A lysine on a β-strand of the target, a bacterial DUF2889 domain-containing protein, stood at the centre of the site, flanked by arginines and an exposed leucine. The binder was a 118-residue nanobody. All structures and outcomes described here were computed, and none came from a binding experiment.

Target sequence: MVTFQRTQVVGAEFLDEHTIRFNGIQEDHIYGMEISMKVRIDDGTILQIQGHMKRYTNFVCPQAISVLPKAVGLSLREAEWDKQVMREIGRKGCEHLAEIIIECGRCLDSAILSRDLARALKENPDLRQEEFLNSRKR

Starting nanobody: QVQLQESGGGLVQAGGSLRLSCAASGTTLDIAYYGWYRQAPGKERELVAGINSIGRTNYADSVKSRFTISRDNAKNTVYLQMNSLKPEDTAVYYCAADLENSDEGLYWGQGTQVTVSS

A model of the two together, with the target as the first chain:
């Protein structure tokens, strides 16, 4: 019998050639939280970020939403960016929100790769996906 | 529609300075972020500098210490002060803006030419 479950979901949508929006969700039996952030693809800079706490306890300060603007201008491509997010958002606000931001940020390169693969397949439907991925990854 | 109008480009000698301006109009939304990009002939458009609504800045390594981005929120205007210009800075410079609470991508100006002669 499962006595606890936690789900994290990250979705990504390209708004244009330079901009991607991440929507991240963390849900479990106690907490329900969401992050939406717009990121500049060129250098990984967070342009905008919004959060919503659907369910929380006294351990999760509602004022943690007000800390989210401190992430604006932070680059997801800088060294140790994830530690900086945990320091500025997690420890000063809410670790659950920081975890969602970090998971979204870790998906940036994969989201770009997925878009590039889809474009390559549209141009050459006979392209083997393994060959494409290996040529980019090595 | 949001409109961005660049100005301040021109011809300058190496080692000289220019100040670019970009005024945003056509929206009631605040500007969350401004960026300056540049594109040299035959090259892709590259980010040069950015600034958020509270004044936090970032710069490309190639322009650090020589270029300064700033903004005047009351005028919806962003500036790029370019000092110690080099011939390699020659490009069309574009202003880009990200509107607060917008689901759209970046808005772009028409560009202004900067030419640095040796």
């Amino acid at each position: 019998m499962v006595t606890f479950q936690r789900t994290q979901v990250v979705g990504a949508e390209f708004l244009d050639e330079h901009t991607i929006r991440f929507n991240g969700i963390q849900e479990d039996h106690i907490y329900g939280m969401e992050i939406s952030m717009k990121v500049r693809i060129d250098d990984g800079t967070i342009l905008q970020i919004q959060g919503h706490m659907k369910r929380y306890t006294n351990f999760v300060c509602p004022q943690a939403i007000s800390v989210l603007p401190k992430a604006v201008g932070l680059s997801l491509r800088e060294a140790e960016w994830d530690k900086q997010v945990m320091r500025e958002i997690g420890r000063k606000g809410c670790e659950h929100l920081a975890e969602i931001i970090i998971e979204c940020g870790r998906c940036l390169d994969s989201a770009i790769l997925s878009r590039d693969l889809a474009r390559a397949l549209k141009e050459n439907p006979d392209l083997r996906q393994e060959e494409f991925l290996n040529s980019r990854k090595r | 529609q949001v409109q961005l109008q660049e100005s301040g480009g021109g011809l300058v000698q190496a080692g000289g300075s220019l100040r670019l301006s970009c005024a945003a109009s056509g929206t009631t939304l605040d500007i969350a972020y401004y960026g300056w990009y540049r594109q040299a002939p035959g090259k892709e458009r590259e980010l040069v500098a950015g600034i958020n609504s509270i004044g936090r800045t970032n710069y490309a390594d190639s322009v650090k210490s020589r270029f300064t981005i700033s903004r005047d929120n009351a005028k919806n205007t962003v500036y790029l002060q370019m000092n110690s210009l080099k011939p390699e800075d020659t490009a069309v410079y574009y202003c880009a803006a990200d509107l607060e609470n917008s689901d759209e991508g970046l808005y772009w100006g028409q560009g202004t030419q900067v030419t640095v002669s040796s």

Residues are numbered sequentially along each chain, not by an antibody scheme. In the starting model, the binder's CDR3 loop lay against the target's strands, where its Asp98 and Asp103 formed salt bridges with the target's Lys38 and Arg21, respectively. CDR1 rested on the target's Arg40, Leu47 and Gln48, and CDR2 reached the target loop carrying Val72 and Gly73. Every mutation was made in the binder, on the best design so far.

## Design 1: R56N

R56N in CDR2 left predicted affinity about the same. Arg56 had rested against the target's Gly73, whereas the shorter, neutral asparagine made no lasting contact. That contact apparently contributed little in this pose, and arginine was retained.

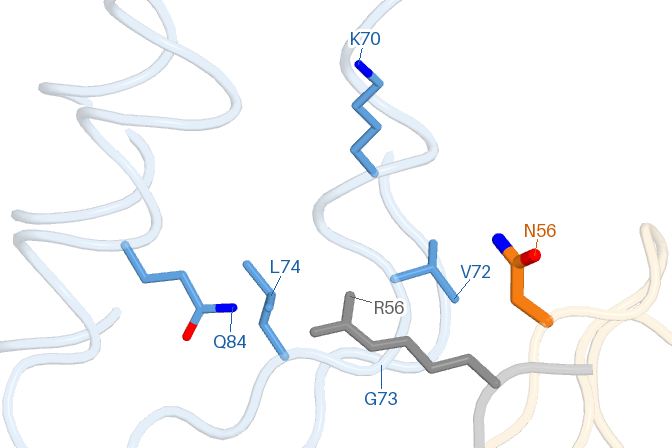
R56N near the target's Val72 and Gly73, with the old side chain in gray, the new one in orange and target residues in blue. The close-ups each come from a single predicted structure, whose polar contacts are dashed; the description keeps to bonds found in a majority of the models.

## Design 2: Y33K

With Y33K in CDR1, predicted affinity was lower. The tyrosine had lain against the target's Arg40 and Leu47, and the lysine variant could not be placed reliably on the target. An aromatic ring suits both an arginine's flat charged group and a leucine's hydrocarbon; lysine probably lost that fit while bringing like charges together. Tyr33 stayed.

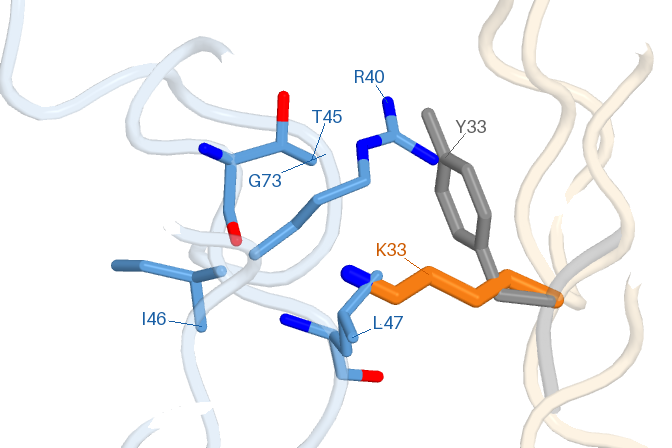
Y33K, overlaid on the earlier design's pose, with the target's Arg40 and Leu47.

## Design 3: E100D

E100D in CDR3 made no appreciable difference to predicted affinity. Glutamate and aspartate each only grazed the target's Gln48, so shortening the side chain kept the charge and changed little else. The mutation was not carried forward.

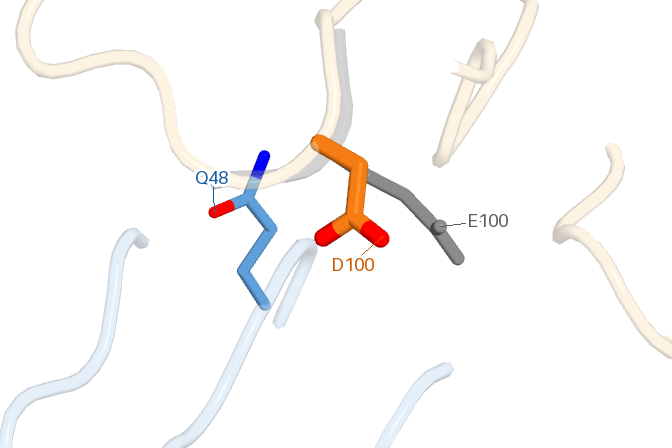
E100D beside the target's Gln48.

## Design 4: G105M

G105M in CDR3 was expected to hurt binding. Gly105 had made only glancing contact with the target's Leu15, Asp16 and Thr19, yet with methionine no dependable binding mode emerged. There may have been no room for a side chain, or the loop may have needed a backbone shape that glycine adopts most easily. Glycine was kept.

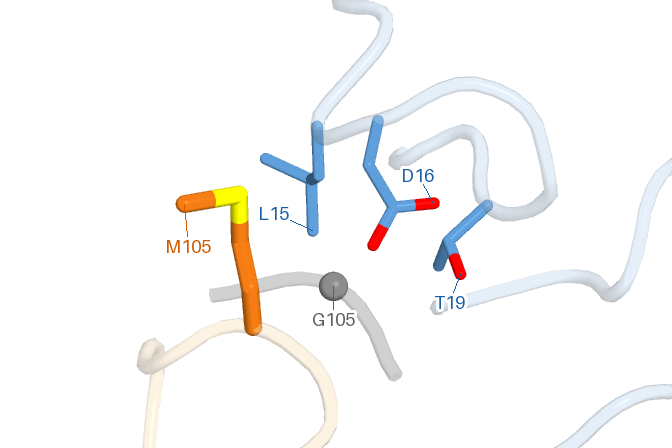
G105M with the target's Leu15, Asp16 and Thr19.

## Design 5: A32N

Predicted affinity was higher with A32N in CDR1. Ala32 had packed against the target's Gln48, while the asparagine merely brushed Leu47 and Gln48. The binder's Asp98 also stopped packing against the target's Lys38, although their salt bridge remained. These contacts did not explain the gain. The variant became the best design so far.

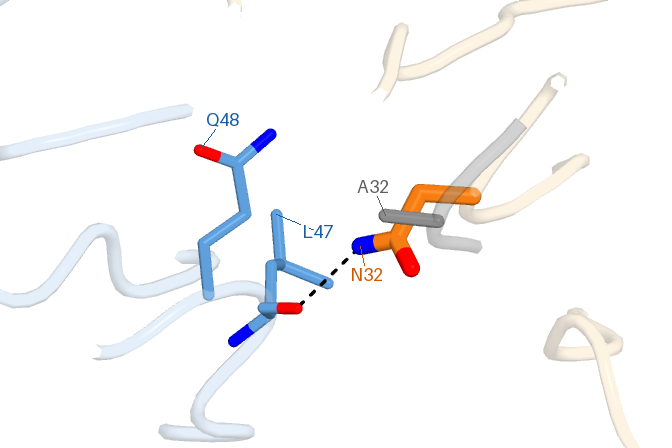
A32N next to the target's Leu47 and Gln48.

## Design 6: N32Y, Y33R, G105N

Combining N32Y and Y33R in CDR1 with G105N in CDR3 gave much lower predicted affinity. The model lost its defined pose, in which Tyr33 had packed against the target's Arg40 and Leu47 and hydrogen-bonded to Arg40. A positive charge at position 33 and a side chain at 105 both echoed earlier losses, but neither could be separated from the added bulk at 32. The set was discarded.

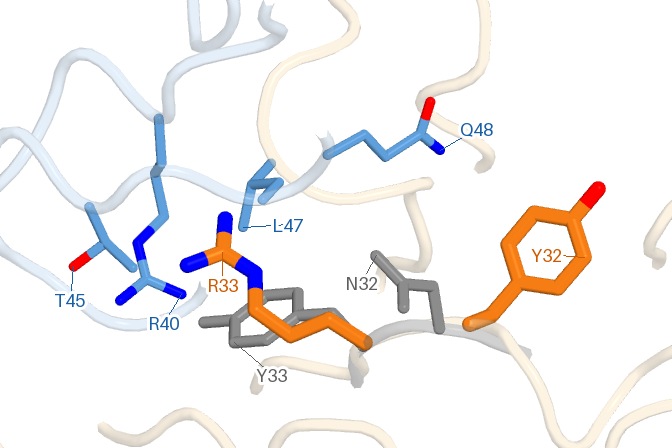
Y33R and N32Y, superimposed on the earlier pose, with the target's Arg40, Leu47 and Gln48.

## Design 7: L106K

L106K in CDR3 was expected to hurt binding severely. Leu106 had packed against the target's Thr19 while its backbone hydrogen-bonded to Asp16; with lysine, the nanobody's placement became uncertain. Lysine offers the same backbone, so the likelier cause was the exchange of a branched hydrophobic group for a positive charge near the target's Arg40. Leucine remained.

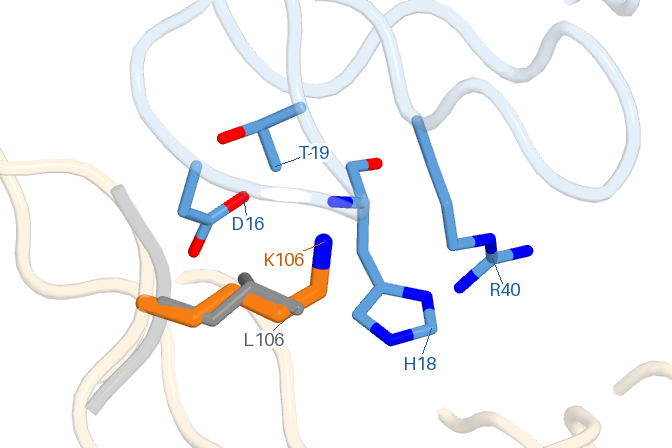
L106K, laid onto the earlier pose, with the target's Asp16, Thr19 and Arg40.

## Design 8: S102N, G105T, L106V

Predicted affinity was far lower when S102N, G105T and L106V were made together in CDR3. Ser102 and Leu106 had formed backbone hydrogen bonds with the target's Lys38 and Asp16, respectively, and the variant had no reliable pose. Adjacent β-branched residues, threonine and valine, may have restricted the loop's shape, though no single mutation could be blamed. None was kept.

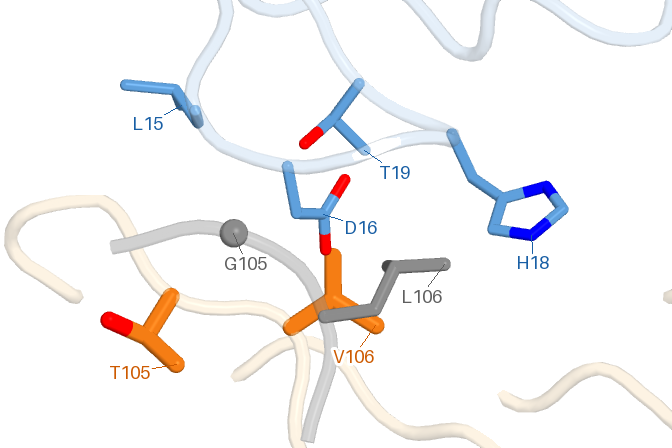
G105T and L106V, overlaid on the earlier pose, with the target's Leu15, Asp16 and Thr19.

## Design 9: G105V

G105V alone was expected to hurt binding greatly. Glycine had sat lightly against the target's Leu15, Asp16, Thr19 and Lys38, and the valine variant found no settled position. Together with G105M, this suggested that the lack of a side chain was itself useful here. Gly105 was retained.

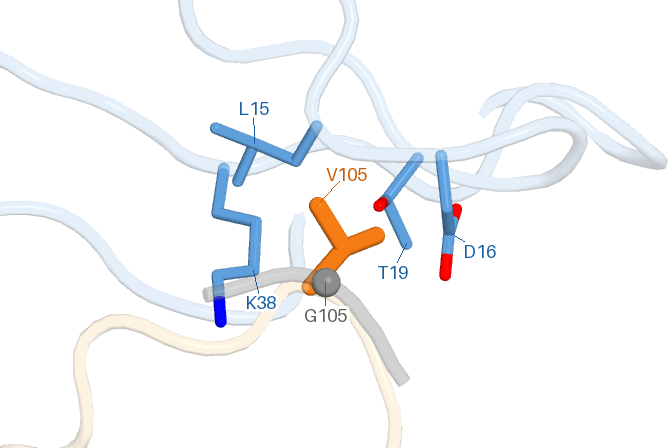
G105V, superimposed on the earlier pose, among the target's Leu15, Asp16, Thr19 and Lys38.

## Design 10: D98E

The CDR3 mutation D98E led to much lower predicted affinity. Asp98 had formed a salt bridge with the target's Lys38, hydrogen-bonded to Gln48 and packed against Leu47 and Gln48. Glutamate preserved the charge, yet the complex could no longer be modelled with confidence. Its extra methylene probably pushed the carboxylate beyond the spot these partners required, and aspartate stayed.

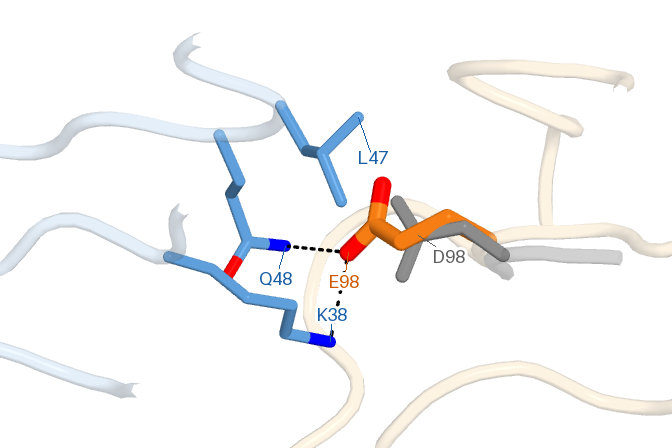
D98E with the target's Lys38, Leu47 and Gln48.

## Design 11: Y33V, N58T, D98E

Y33V, the CDR2 mutation N58T and D98E were together expected to hurt binding substantially. Valine removed the ring that had covered the target's Arg40 and Leu47, and threonine replaced an asparagine that had hydrogen-bonded to Arg40 and Asp43. No credible pose remained. Because D98E alone had caused a large predicted loss, the design said little about the other mutations, and it was dropped.

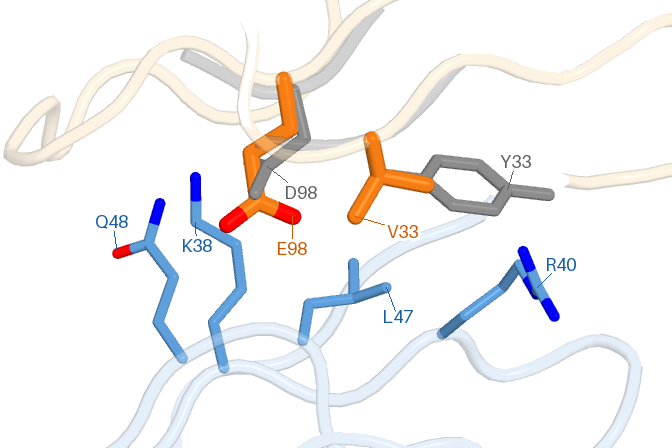
D98E and Y33V, laid onto the earlier pose, with the target's Lys38, Arg40, Leu47 and Gln48.

## Design 12: S102D

S102D in CDR3 resulted in lower predicted affinity. Ser102 had engaged the target's Lys38 through a backbone hydrogen bond, and the aspartate variant was not placed consistently. An acid near a lysine might seem favourable, and the contacts did not account for the loss. Another negative charge may have disturbed an already acidic loop. Serine was kept.

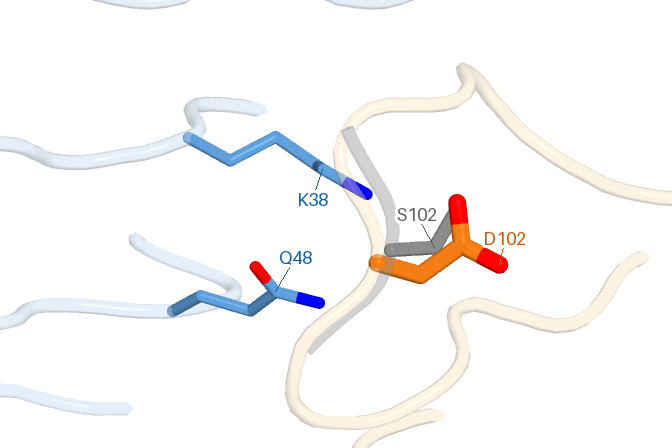
S102D near the target's Lys38 and Gln48.

## Design 13: Y33W, D98Y, D103T

For Y33W with the CDR3 mutations D98Y and D103T, predicted affinity was far lower. The design removed the acids that had paired with the target's Lys38 and Arg21, enlarged the ring beside Arg40 and Leu47, and yielded no trustworthy pose. Lost charge pairing and crowding were both plausible causes, and tryptophan could not be judged separately. The set was rejected.

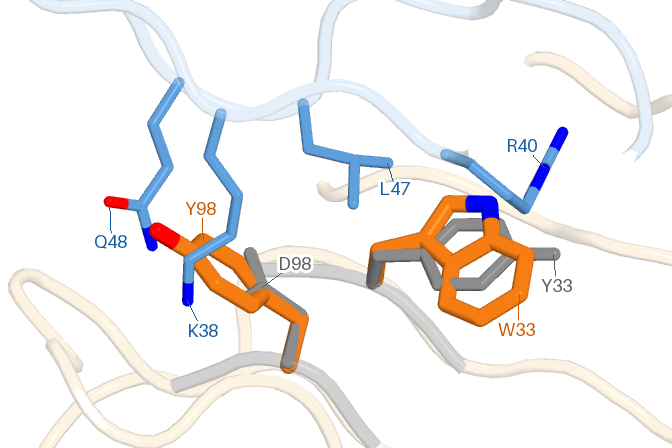
Y33W and D98Y, overlaid on the earlier pose, with the target's Lys38, Arg40, Leu47 and Gln48.

## Design 14: Y33L, D98E, D103S

The combination of Y33L, D98E and D103S was expected to hurt binding markedly. Leucine lacked the tyrosine's ability to hydrogen-bond to the target's Arg40, serine could not form the salt bridge with Arg21, and the binding mode became undefined. D98E could again have sufficed to explain the result. The A32N variant remained the best design so far.

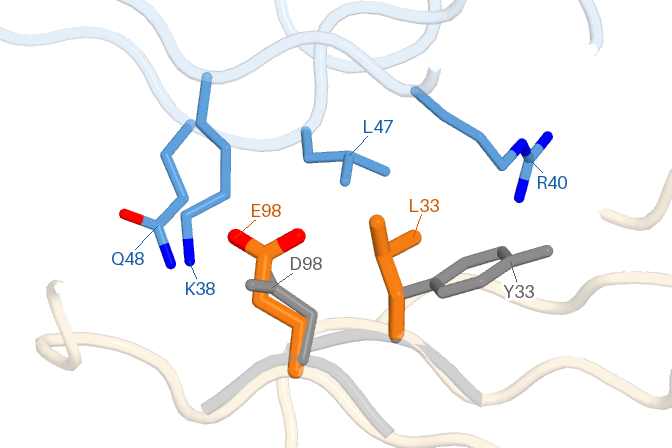
D98E and Y33L, superimposed on the earlier pose, with the target's Lys38, Arg40, Leu47 and Gln48.

## Design 15: D30I, N58R, E104R

D30I in CDR1, N58R in CDR2 and E104R in CDR3 were jointly expected to help binding. Position 30 made no persistent target contact with either residue, and position 104 kept its backbone hydrogen bond to the target's Lys38 despite the charge reversal. At position 58, asparagine's hydrogen bonds to the target's Arg40 and Asp43 gave way to an arginine salt bridge with Glu78 and a hydrogen bond to the backbone of Gly73. Arginine's reach and charge offered a plausible explanation, but N58R was not tested alone. All three mutations were carried forward.

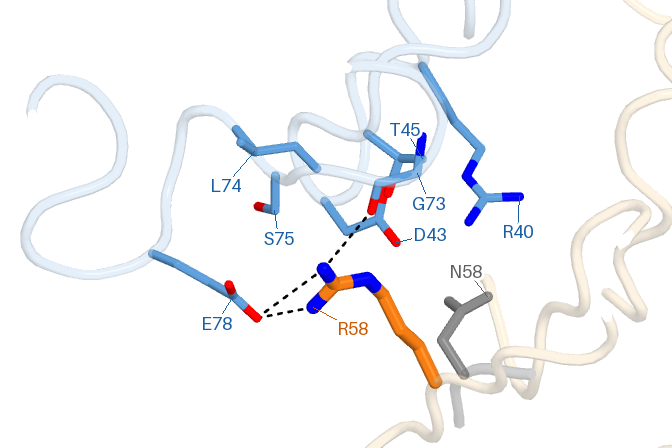
N58R with the target's Arg40, Asp43, Gly73 and Glu78.

## Design 16: E100D

E100D, repeated on the new background, gave much higher predicted affinity. The aspartate only skimmed the target's Gln48 and Gln50, where glutamate had skimmed Gln48, and the larger changes lay elsewhere. The binder's Tyr33 left the target's Arg40 and gained packing against Val72 and Gly73, and its Asn52 gained a hydrogen bond to the backbone of the target's Pro69. Framework residue Tyr37 lost its contacts with the target's His18 and Asp42. The nanobody appeared to have shifted, although the local contacts did not show why. The mutation was kept, and its contrast with design 3 indicated that its effect depended on the surrounding sequence.

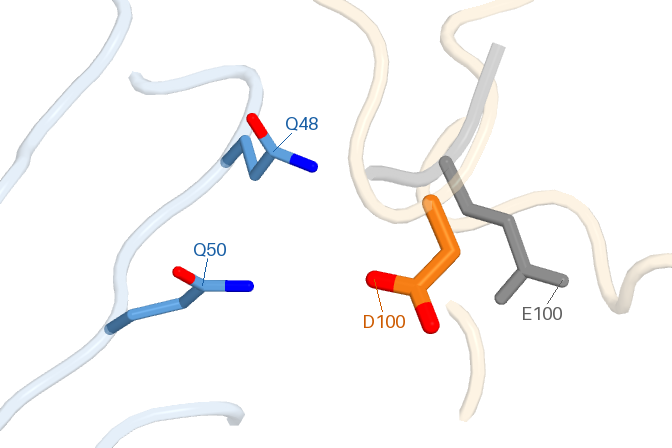
E100D beside the target's Gln48 and Gln50.

## The resulting design

Design 16 was the best overall, carrying D30I, A32N, N58R, E100D and E104R. Its interface was modelled with confidence, and its predicted affinity was far higher than that of the starting nanobody.

Final nanobody: QVQLQESGGGLVQAGGSLRLSCAASGTTLIINYYGWYRQAPGKERELVAGINSIGRTRYADSVKSRFTISRDNAKNTVYLQMNSLKPEDTAVYYCAADLDNSDRGLYWGQGTQVTVSS

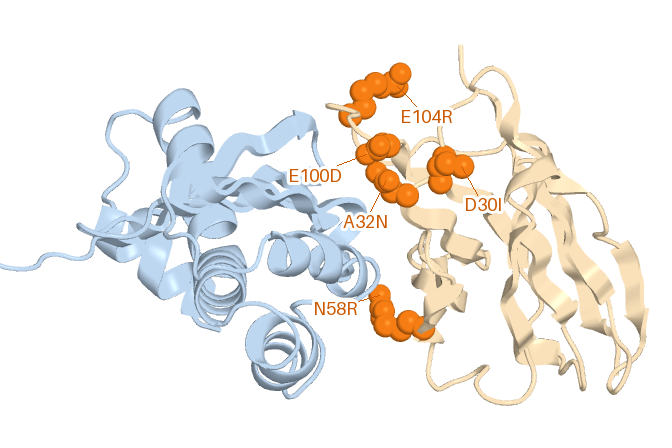
The final complex, with the target in pale blue, the binder in pale orange and side chains that differ from the start as orange spheres.

## What the predictions favoured

On the target's strands, the predictions favoured acidic partners for the basic residues: the binder's Asp98 for Lys38 and its Asp103 for Arg21. Length mattered at position 98, while position 103 was never changed alone. CDR3 also bound through its backbone, from Leu99 to the target's Gln48 and from Ser102 and Arg104 to Lys38. The preferred loop had a short acid at 100 in the final background, serine at 102, glycine at 105 and a hydrophobic leucine at 106, which ended up against the target's Arg40 and Leu47. Framework residues Tyr37 and Trp108 also packed against Arg40.

Around the target's Val72 and Gly73, the models favoured the binder's aromatic Tyr33, which also covered Thr45 and Leu47, with its Asn52 hydrogen-bonding to the target backbone. Arginines at binder positions 58 and 56 reached the target's Glu78 and Glu88, respectively, though the individual value of these salt bridges was not established. The predictions argued against lysine at binder positions 33 or 106, a longer acid at 98, aspartate at 102 and added bulk at 105.